Scientist: What surface does this 84-residue minibinder cover on endoribonuclease YbeY from the Patescibacteria group?

The target sequence is MTIVEYNNFTIQRRTKGTIPNVPFLELKNALLGKKYELSLVFPTLKESIELHTAWKNKSNPVNILSFPLDDNEGEIFITLSKARSEARKYGRTYHNHLIFLFIHGCLHLKGMVHGDKMEEAEKFWCSKFFI

The starting binder is EEEEEEEATEEEKQRRAVAVLLIFLRRAFDQIRSQAKNSESYRRAFRRFLILLVLLLLVAAGAARVKFYDSDGGAYVVVSPGDQ

This is the structural model for those sequences.
Amino acid sequence: MTIVEYNNFTIQRRTKGTIPNVPFLELKNALLGKKYELSLVFPTLKESIELHTAWKNKSNPVNILSFPLDDNEGEIFITLSKARSEARKYGRTYHNHLIFLFIHGCLHLKGMVHGDKMEEAEKFWCSKFFI
Amino acid sequence: EEEEEEEATEEEKQRRAVAVLLIFLRRAFDQIRSQAKNSESYRRAFRRFLILLVLLLLVAAGAARVKFYDSDGGAYVVVSPGDQ
Repeated sequence: MTIVEYNNFTIQRRTKGTIPNVPFLELKNALLGKKYELSLVFPTLKESIELHTAWKNKSNPVNILSFPLDDNEGEIFITLSKARSEARKYGRTYHNHLIFLFIHGCLHLKGMVHGDKMEEAEKFWCSKFFI
Repeated sequence: EEEEEEEATEEEKQRRAVAVLLIFLRRAFDQIRSQAKNSESYRRAFRRFLILLVLLLLVAAGAARVKFYDSDGGAYVVVSPGDQ
């Protein structure tokens, strides 16, 4: 298990594998602000399946799960192997798909739900980070 | 429009929330155990564990609700062309 610590931002890696050079800190500060306390976790495949089973009674891994703990703190779980396979399946780079998933999770932590406004926000932030 | 799980009863939502919070709590505990004491990482993990523990107790007692967001079935996780 590896932990990277920034001001109000923790990245916990519980799995092995390649992580693209994604600007997680820049994205987090831009979308949530510097004072928002964010925990980003890359779970093991087993932990991801356990989460998906608990949340939706599914036997496959969850790609992302976002949980607002309170108004100024949240957690995001992204399953790296699932994100990689999704990126390949749709002809996207692994790098760009991780950025999209992270943006998606941050927008949920801001209180957005699926819909036109969230889609517009996703397009805006993706374009700002050249994806 | 509601969540994809709009068919779930409040009791089912509560049970799912408790199950997920237990997983989060176990992970936070592992993080605490892996950190050097008096480090900033240790303090953050401990605070998060306490927040999760309080939330778990409140949700289990029916005194609070929590919401989790995923991207299954959400077309926009897969803003890649043609996926649901």

Colleague: A hydrophobic patch around target Leu51, Trp55, Phe67 and Phe77, bordered by glutamates. The binder meets it with two helices and a strand. All structures and binding outcomes here are computed, not measured.

Scientist: Each trial builds on the best design so far, the parent. Does Arg47Leu, in the second helix, affect binding?

Colleague: It doesn't appear to in the prediction, so the parent stays. Binder Arg47 loses its salt bridge to target Glu73, and leucine finds no lasting partner. That bridge seems dispensable.

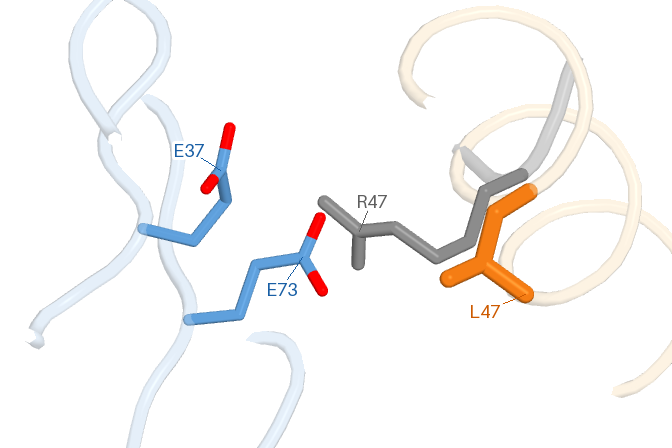
Arg47Leu near target Glu37 and Glu73, with the old side chain gray, the new one orange and target residues blue. In every panel, a dashed line is a polar contact in that particular model; the description keeps to bonds found in a majority of the models.

Scientist: Does the binder attach better after Leu52Tyr, in the same helix?

Colleague: Yes, it is predicted to attach far better, and this becomes the parent. Tyrosine keeps leucine's packing against target Phe67 and Leu69, and also packs against and hydrogen-bonds to Glu75. A ring with a polar tip plausibly suits this boundary between hydrophobic and acidic surface. The binder also shifts, gaining hydrogen bonds to target Thr10 and His52.

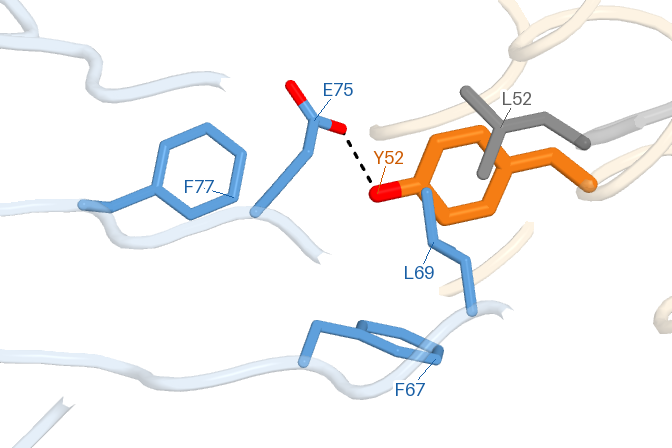
Leu52Tyr with target Phe67, Leu69, Glu75 and Phe77.

Scientist: What would you expect from Glu1Lys at the amino terminus with Glu40Met in the second helix?

Colleague: Much weaker predicted binding. Position 1 has no stable contact either way, while Met40 rests against target Glu5, which the glutamate only grazed. The binder moves, and its Tyr52 stops packing against target Glu75. The local contacts don't explain so large a loss.

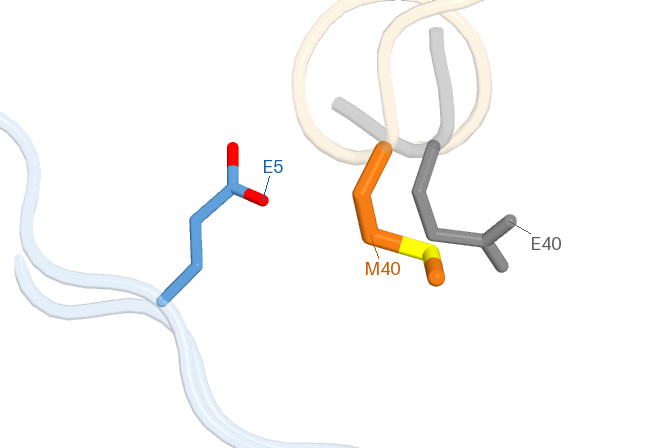
Glu40Met beside target Glu5.

Scientist: What is the net effect of Phe68Met with Ser71Ala, both in the first strand?

Colleague: A large net loss in modelled binding. Methionine keeps the contact with target Trp55 and adds Phe67, but alanine lacks serine's hydrogen bond to target His114, and the binder repositions. Either the missing ring or the missing hydroxyl could matter.

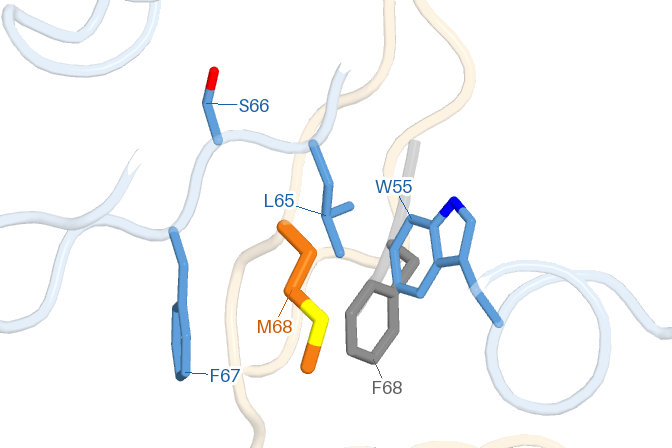
Phe68Met near target Trp55 and Phe67, with the old binder laid onto the new pose.

Scientist: Would Tyr52Val with Phe68Tyr bind more weakly than the parent, or more strongly?

Colleague: More weakly, the prediction says. Binder Tyr68 adds target Lys56 and Leu65 to its Trp55 contact, but the short Val52 reaches only Leu69, giving up Phe67 and the Glu75 hydrogen bond. That probably costs something, though the pair doesn't separate the mutations.

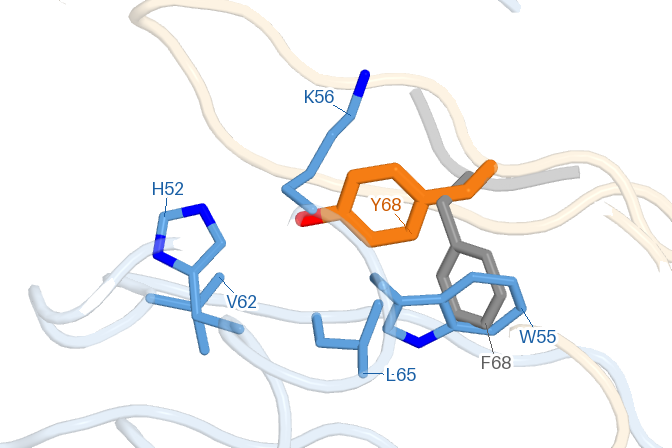
Phe68Tyr with target Trp55, Lys56 and Leu65.

Scientist: Is complex formation favoured or disfavoured by Gly74Lys, in the second strand?

Colleague: Strongly disfavoured in the model. The glycine lies lightly against target Asn63, Ile64, His104 and His114, whereas the lysine merely brushes Lys56 in a shifted complex. Binder Arg48 also loses packing against target Ser39 and Glu75. This parent seemingly can't accommodate the long side chain without moving.

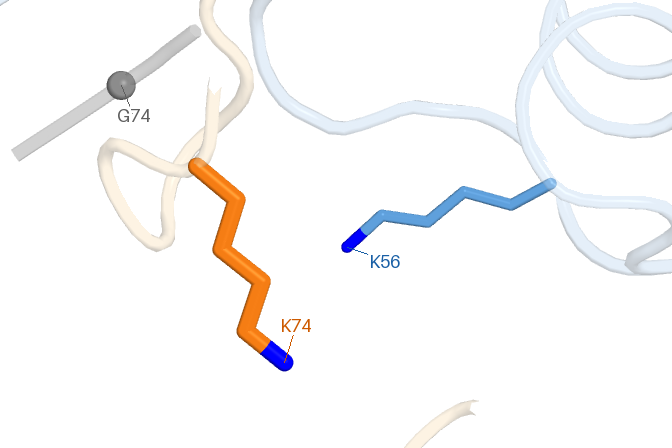
Gly74Lys near target Lys56, with the old binder laid onto the new pose.

Scientist: Tell me whether Val79Met, further along that strand, affects binding.

Colleague: It seems to: computed binding weakens sharply. Valine just reaches target Phe67 and Pro68, while methionine holds no contact and the binder is displaced. Branched valine suits strands, so it may support the binder's own structure.

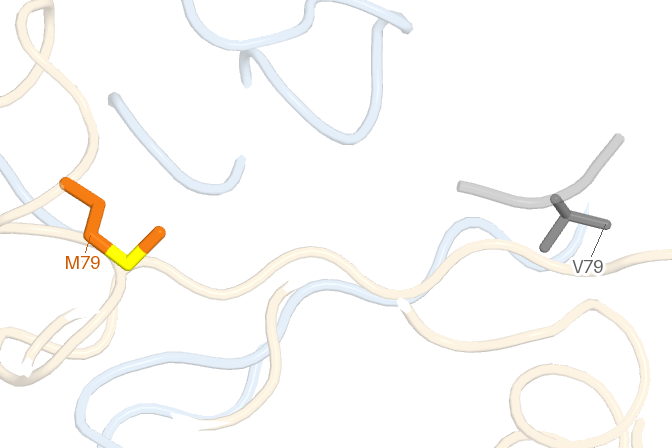
Val79Met, with the old binder laid onto the new pose and no target residue close enough to draw.

Scientist: Does it attach better with Ser34Thr in the first helix and Val77Ala in the second strand?

Colleague: No, it is expected to attach far less well. Position 34 loses only a faint contact with target Met1. Position 77 loses both packing against target Phe67 and a backbone hydrogen bond with Ser66. Valine may hold that strand in place, although neither mutation is tested alone.

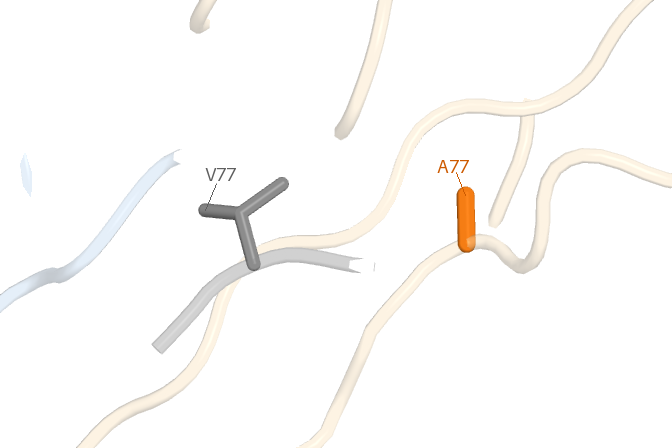
Val77Ala, with the old binder laid onto the new pose and no target residue close enough to draw.

Scientist: What should Arg44Tyr in the second helix and Asp72Leu between the strands do?

Colleague: Probably weaken binding greatly, going by the prediction. Binder Arg44 forms salt bridges with target Glu5 and Glu37 and hydrogen bonds with Thr10 and the Tyr6 backbone. Tyrosine packs against Thr10 and bonds to Ser39, but offers no charge. Leu72 gains a backbone hydrogen bond to target His114, which apparently doesn't compensate as the binder shifts.

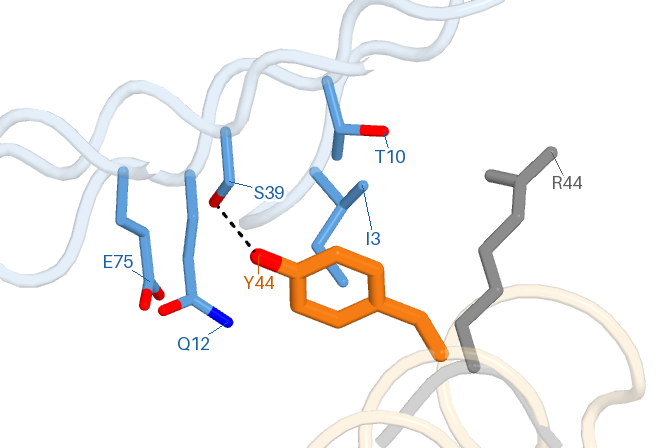
Arg44Tyr near target Thr10 and Ser39, with the old binder laid onto the new pose.

Scientist: What is the net effect of Ile23Ala, in the first helix?

Colleague: A large predicted loss. Isoleucine sits against target Glu50 and Leu51, whereas alanine scarcely reaches Leu51. The binder resettles and loses hydrogen bonds to target His52 and His114, suggesting that bulk here helps position distant contacts.

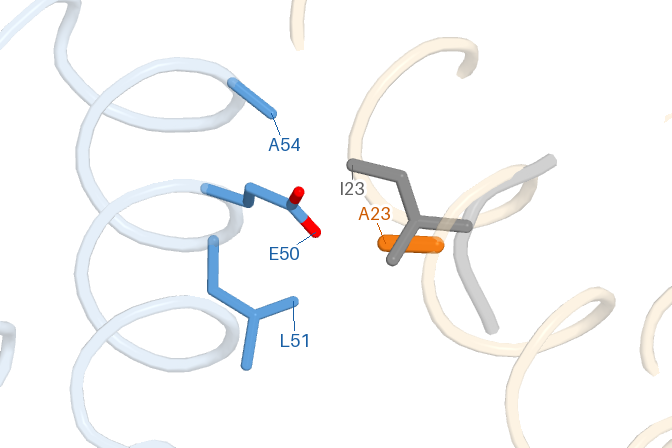
Ile23Ala with target Glu50, Leu51 and Ala54.

Scientist: Would Gly74Met with Tyr76Ala, both in the second strand, be weaker or stronger?

Colleague: Much weaker, as modelled. Binder Tyr76 covers target His108, Val113 and His114, and alanine gives up all of them. Met74 leaves the glycine's neighbourhood for target Trp55 and Lys56. Losing the ring, adding bulk at 74, or both may dislodge the strand.

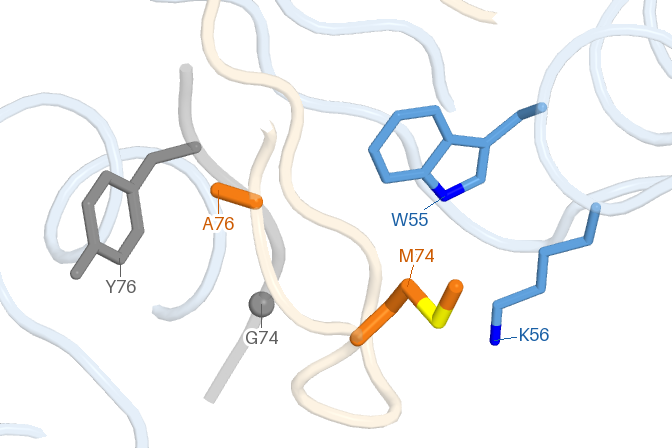
Tyr76Ala and Gly74Met near target Trp55 and Lys56, with the old binder laid onto the new pose.

Scientist: Is complex formation favoured or disfavoured by Asp70Ala, in the first strand?

Colleague: Neither; predicted binding is about the same, and the parent stays. Aspartate hydrogen-bonds to target His52 and leans on Lys56, while alanine packs against Trp55. The exchange of polar for hydrophobic contact looks roughly even.

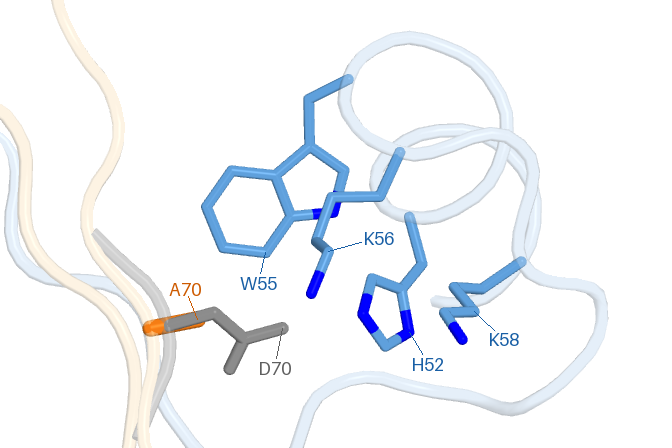
Asp70Ala with target His52, Trp55 and Lys56.

Scientist: Does Phe24Met in the first helix, together with Gly74Lys, affect binding?

Colleague: It seems to: predicted binding improves, and this becomes the parent. Met24 keeps target Leu51, Phe67 and Phe77 but lets go of Leu65. Lys74 now lies along target Ile64, Leu101 and His104 and forms a salt bridge with Glu86, while binder Gly73 gains a backbone hydrogen bond with target Asn63. The same lysine fares badly alongside Phe24, so flexible methionine may let the strand settle. Methionine's effect alone is unknown.

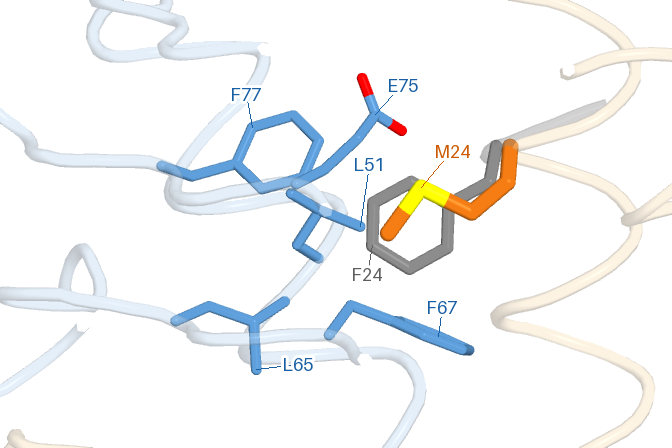
Phe24Met with target Leu51, Leu65, Phe67 and Phe77.

Scientist: Does the binder attach better after Ala75Gly, in the second strand?

Colleague: No, less well in the prediction. Alanine packs against target Trp55 and Leu65, and its backbone pairs with Ile64 and Ser66. Glycine loses these and only skims Tyr90 as the binder moves. Its flexibility probably undermines the strand pairing.

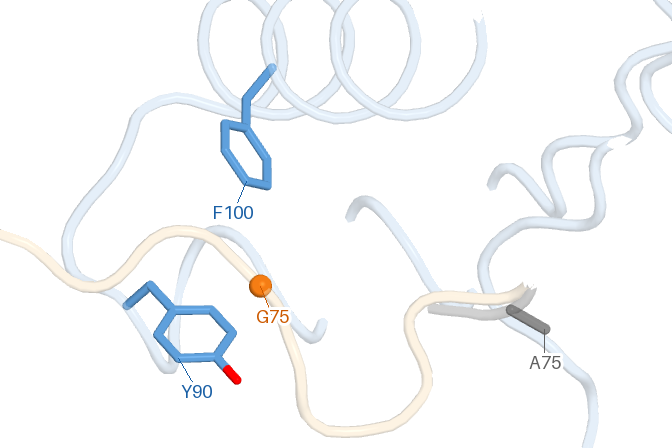
Ala75Gly near target Tyr90 and Phe100, with the old binder laid onto the new pose.

Scientist: What would you expect from Arg27Tyr and Ile51Val, one in each helix?

Colleague: Far weaker computed binding. Tyr27 keeps arginine's contact with target Phe77, adds Glu47 and Leu51, and hydrogen-bonds to Glu50 and the Glu47 backbone. Val51 still meets target Leu69. However, the binder shifts, and its Tyr52 loses packing against target Phe67 and Glu75. The new contacts may come at the expense of more useful ones.

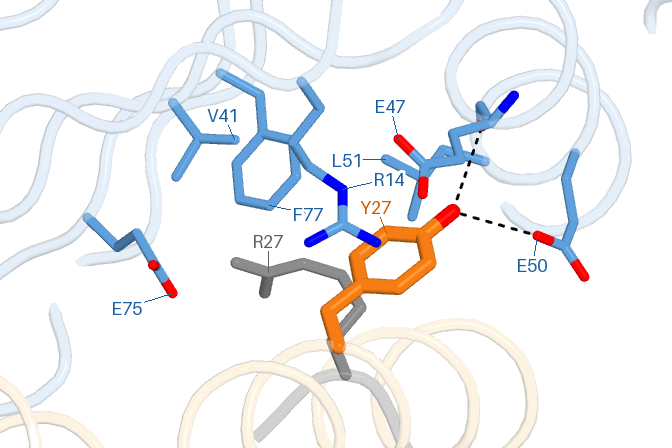
Arg27Tyr with target Glu47, Glu50, Leu51 and Phe77.

Scientist: What is the net effect of Val20Thr, in the first helix, with Ala75Gly?

Colleague: A net loss in predicted binding. Position 20 moves from target Ala54 and Trp55 to Phe67, and Gly75 again loses the backbone pairing. Ala75Gly is unfavourable by itself, so this says little about threonine.

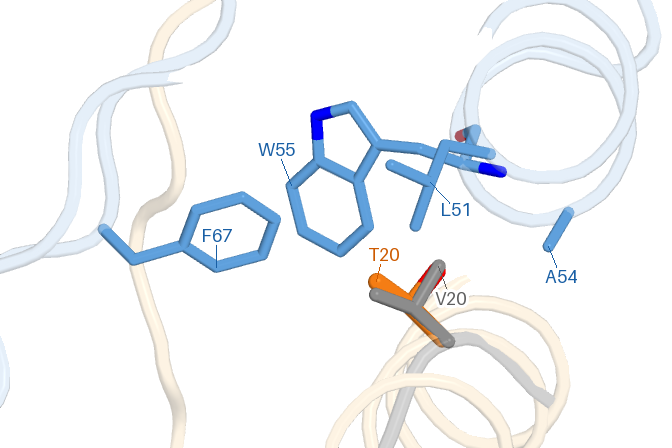
Val20Thr with target Ala54, Trp55 and Phe67.

Scientist: Would Leu55Phe, in the second helix, bind more weakly or more strongly?

Colleague: More weakly, according to the model. Leucine lightly touches target Phe67, while phenylalanine packs against Leu69. Elsewhere contacts come and go, with binder Met24 losing target Leu51. The ring may disturb nearby packing, but the contacts give no clear cause.

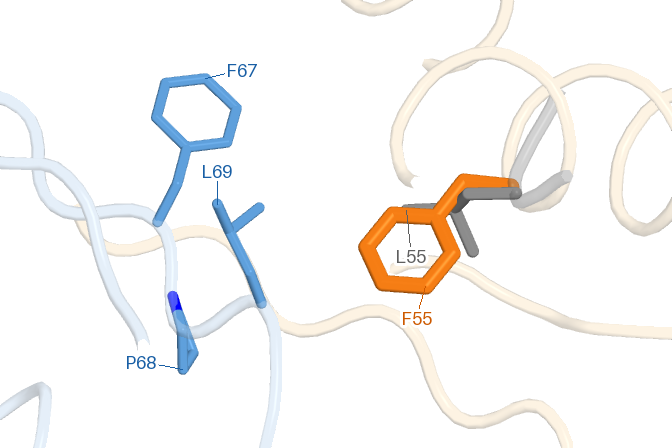
Leu55Phe with target Phe67, Pro68 and Leu69.

Scientist: Which design is best overall?

Colleague: The one carrying Leu52Tyr, Phe24Met and Gly74Lys. It is predicted to bind far better than the start, and its interface is modelled with confidence.

Its sequence is EEEEEEEATEEEKQRRAVAVLLIMLRRAFDQIRSQAKNSESYRRAFRRFLIYLVLLLLVAAGAARVKFYDSDGKAYVVVSPGDQ

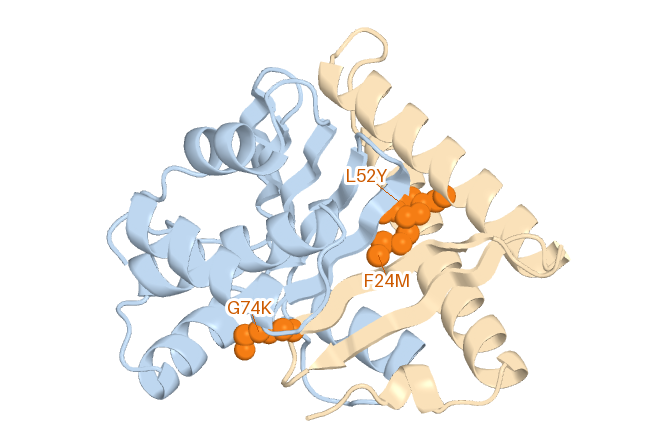
The final complex, with the target pale blue, the binder pale orange and side chains that differ from the start as orange spheres.

Scientist: So what does this target want from a binder?

Colleague: The predictions favour hydrophobic bulk in the first helix, with Ile23 and Met24 against target Leu51. In the second helix they favour Tyr52, spanning target Phe67, Leu69 and Glu75, with Arg44 and Arg48 facing the glutamates. They also favour a second strand paired with the target backbone at Ile64 and Ser66, carrying Ala75, aromatic Tyr76, and valines at 77 and 79. Lys74 reaches target Glu86, but is favoured only alongside Met24.

Binder positions 47 and 70 each tolerate the uncharged replacement tried. The predictions argue against trimming position 23, putting glycine at 75, or enlarging 55 to phenylalanine or 79 to methionine. They also discourage gaining local contacts at the cost of Tyr52's packing or the second strand's pairing with the target.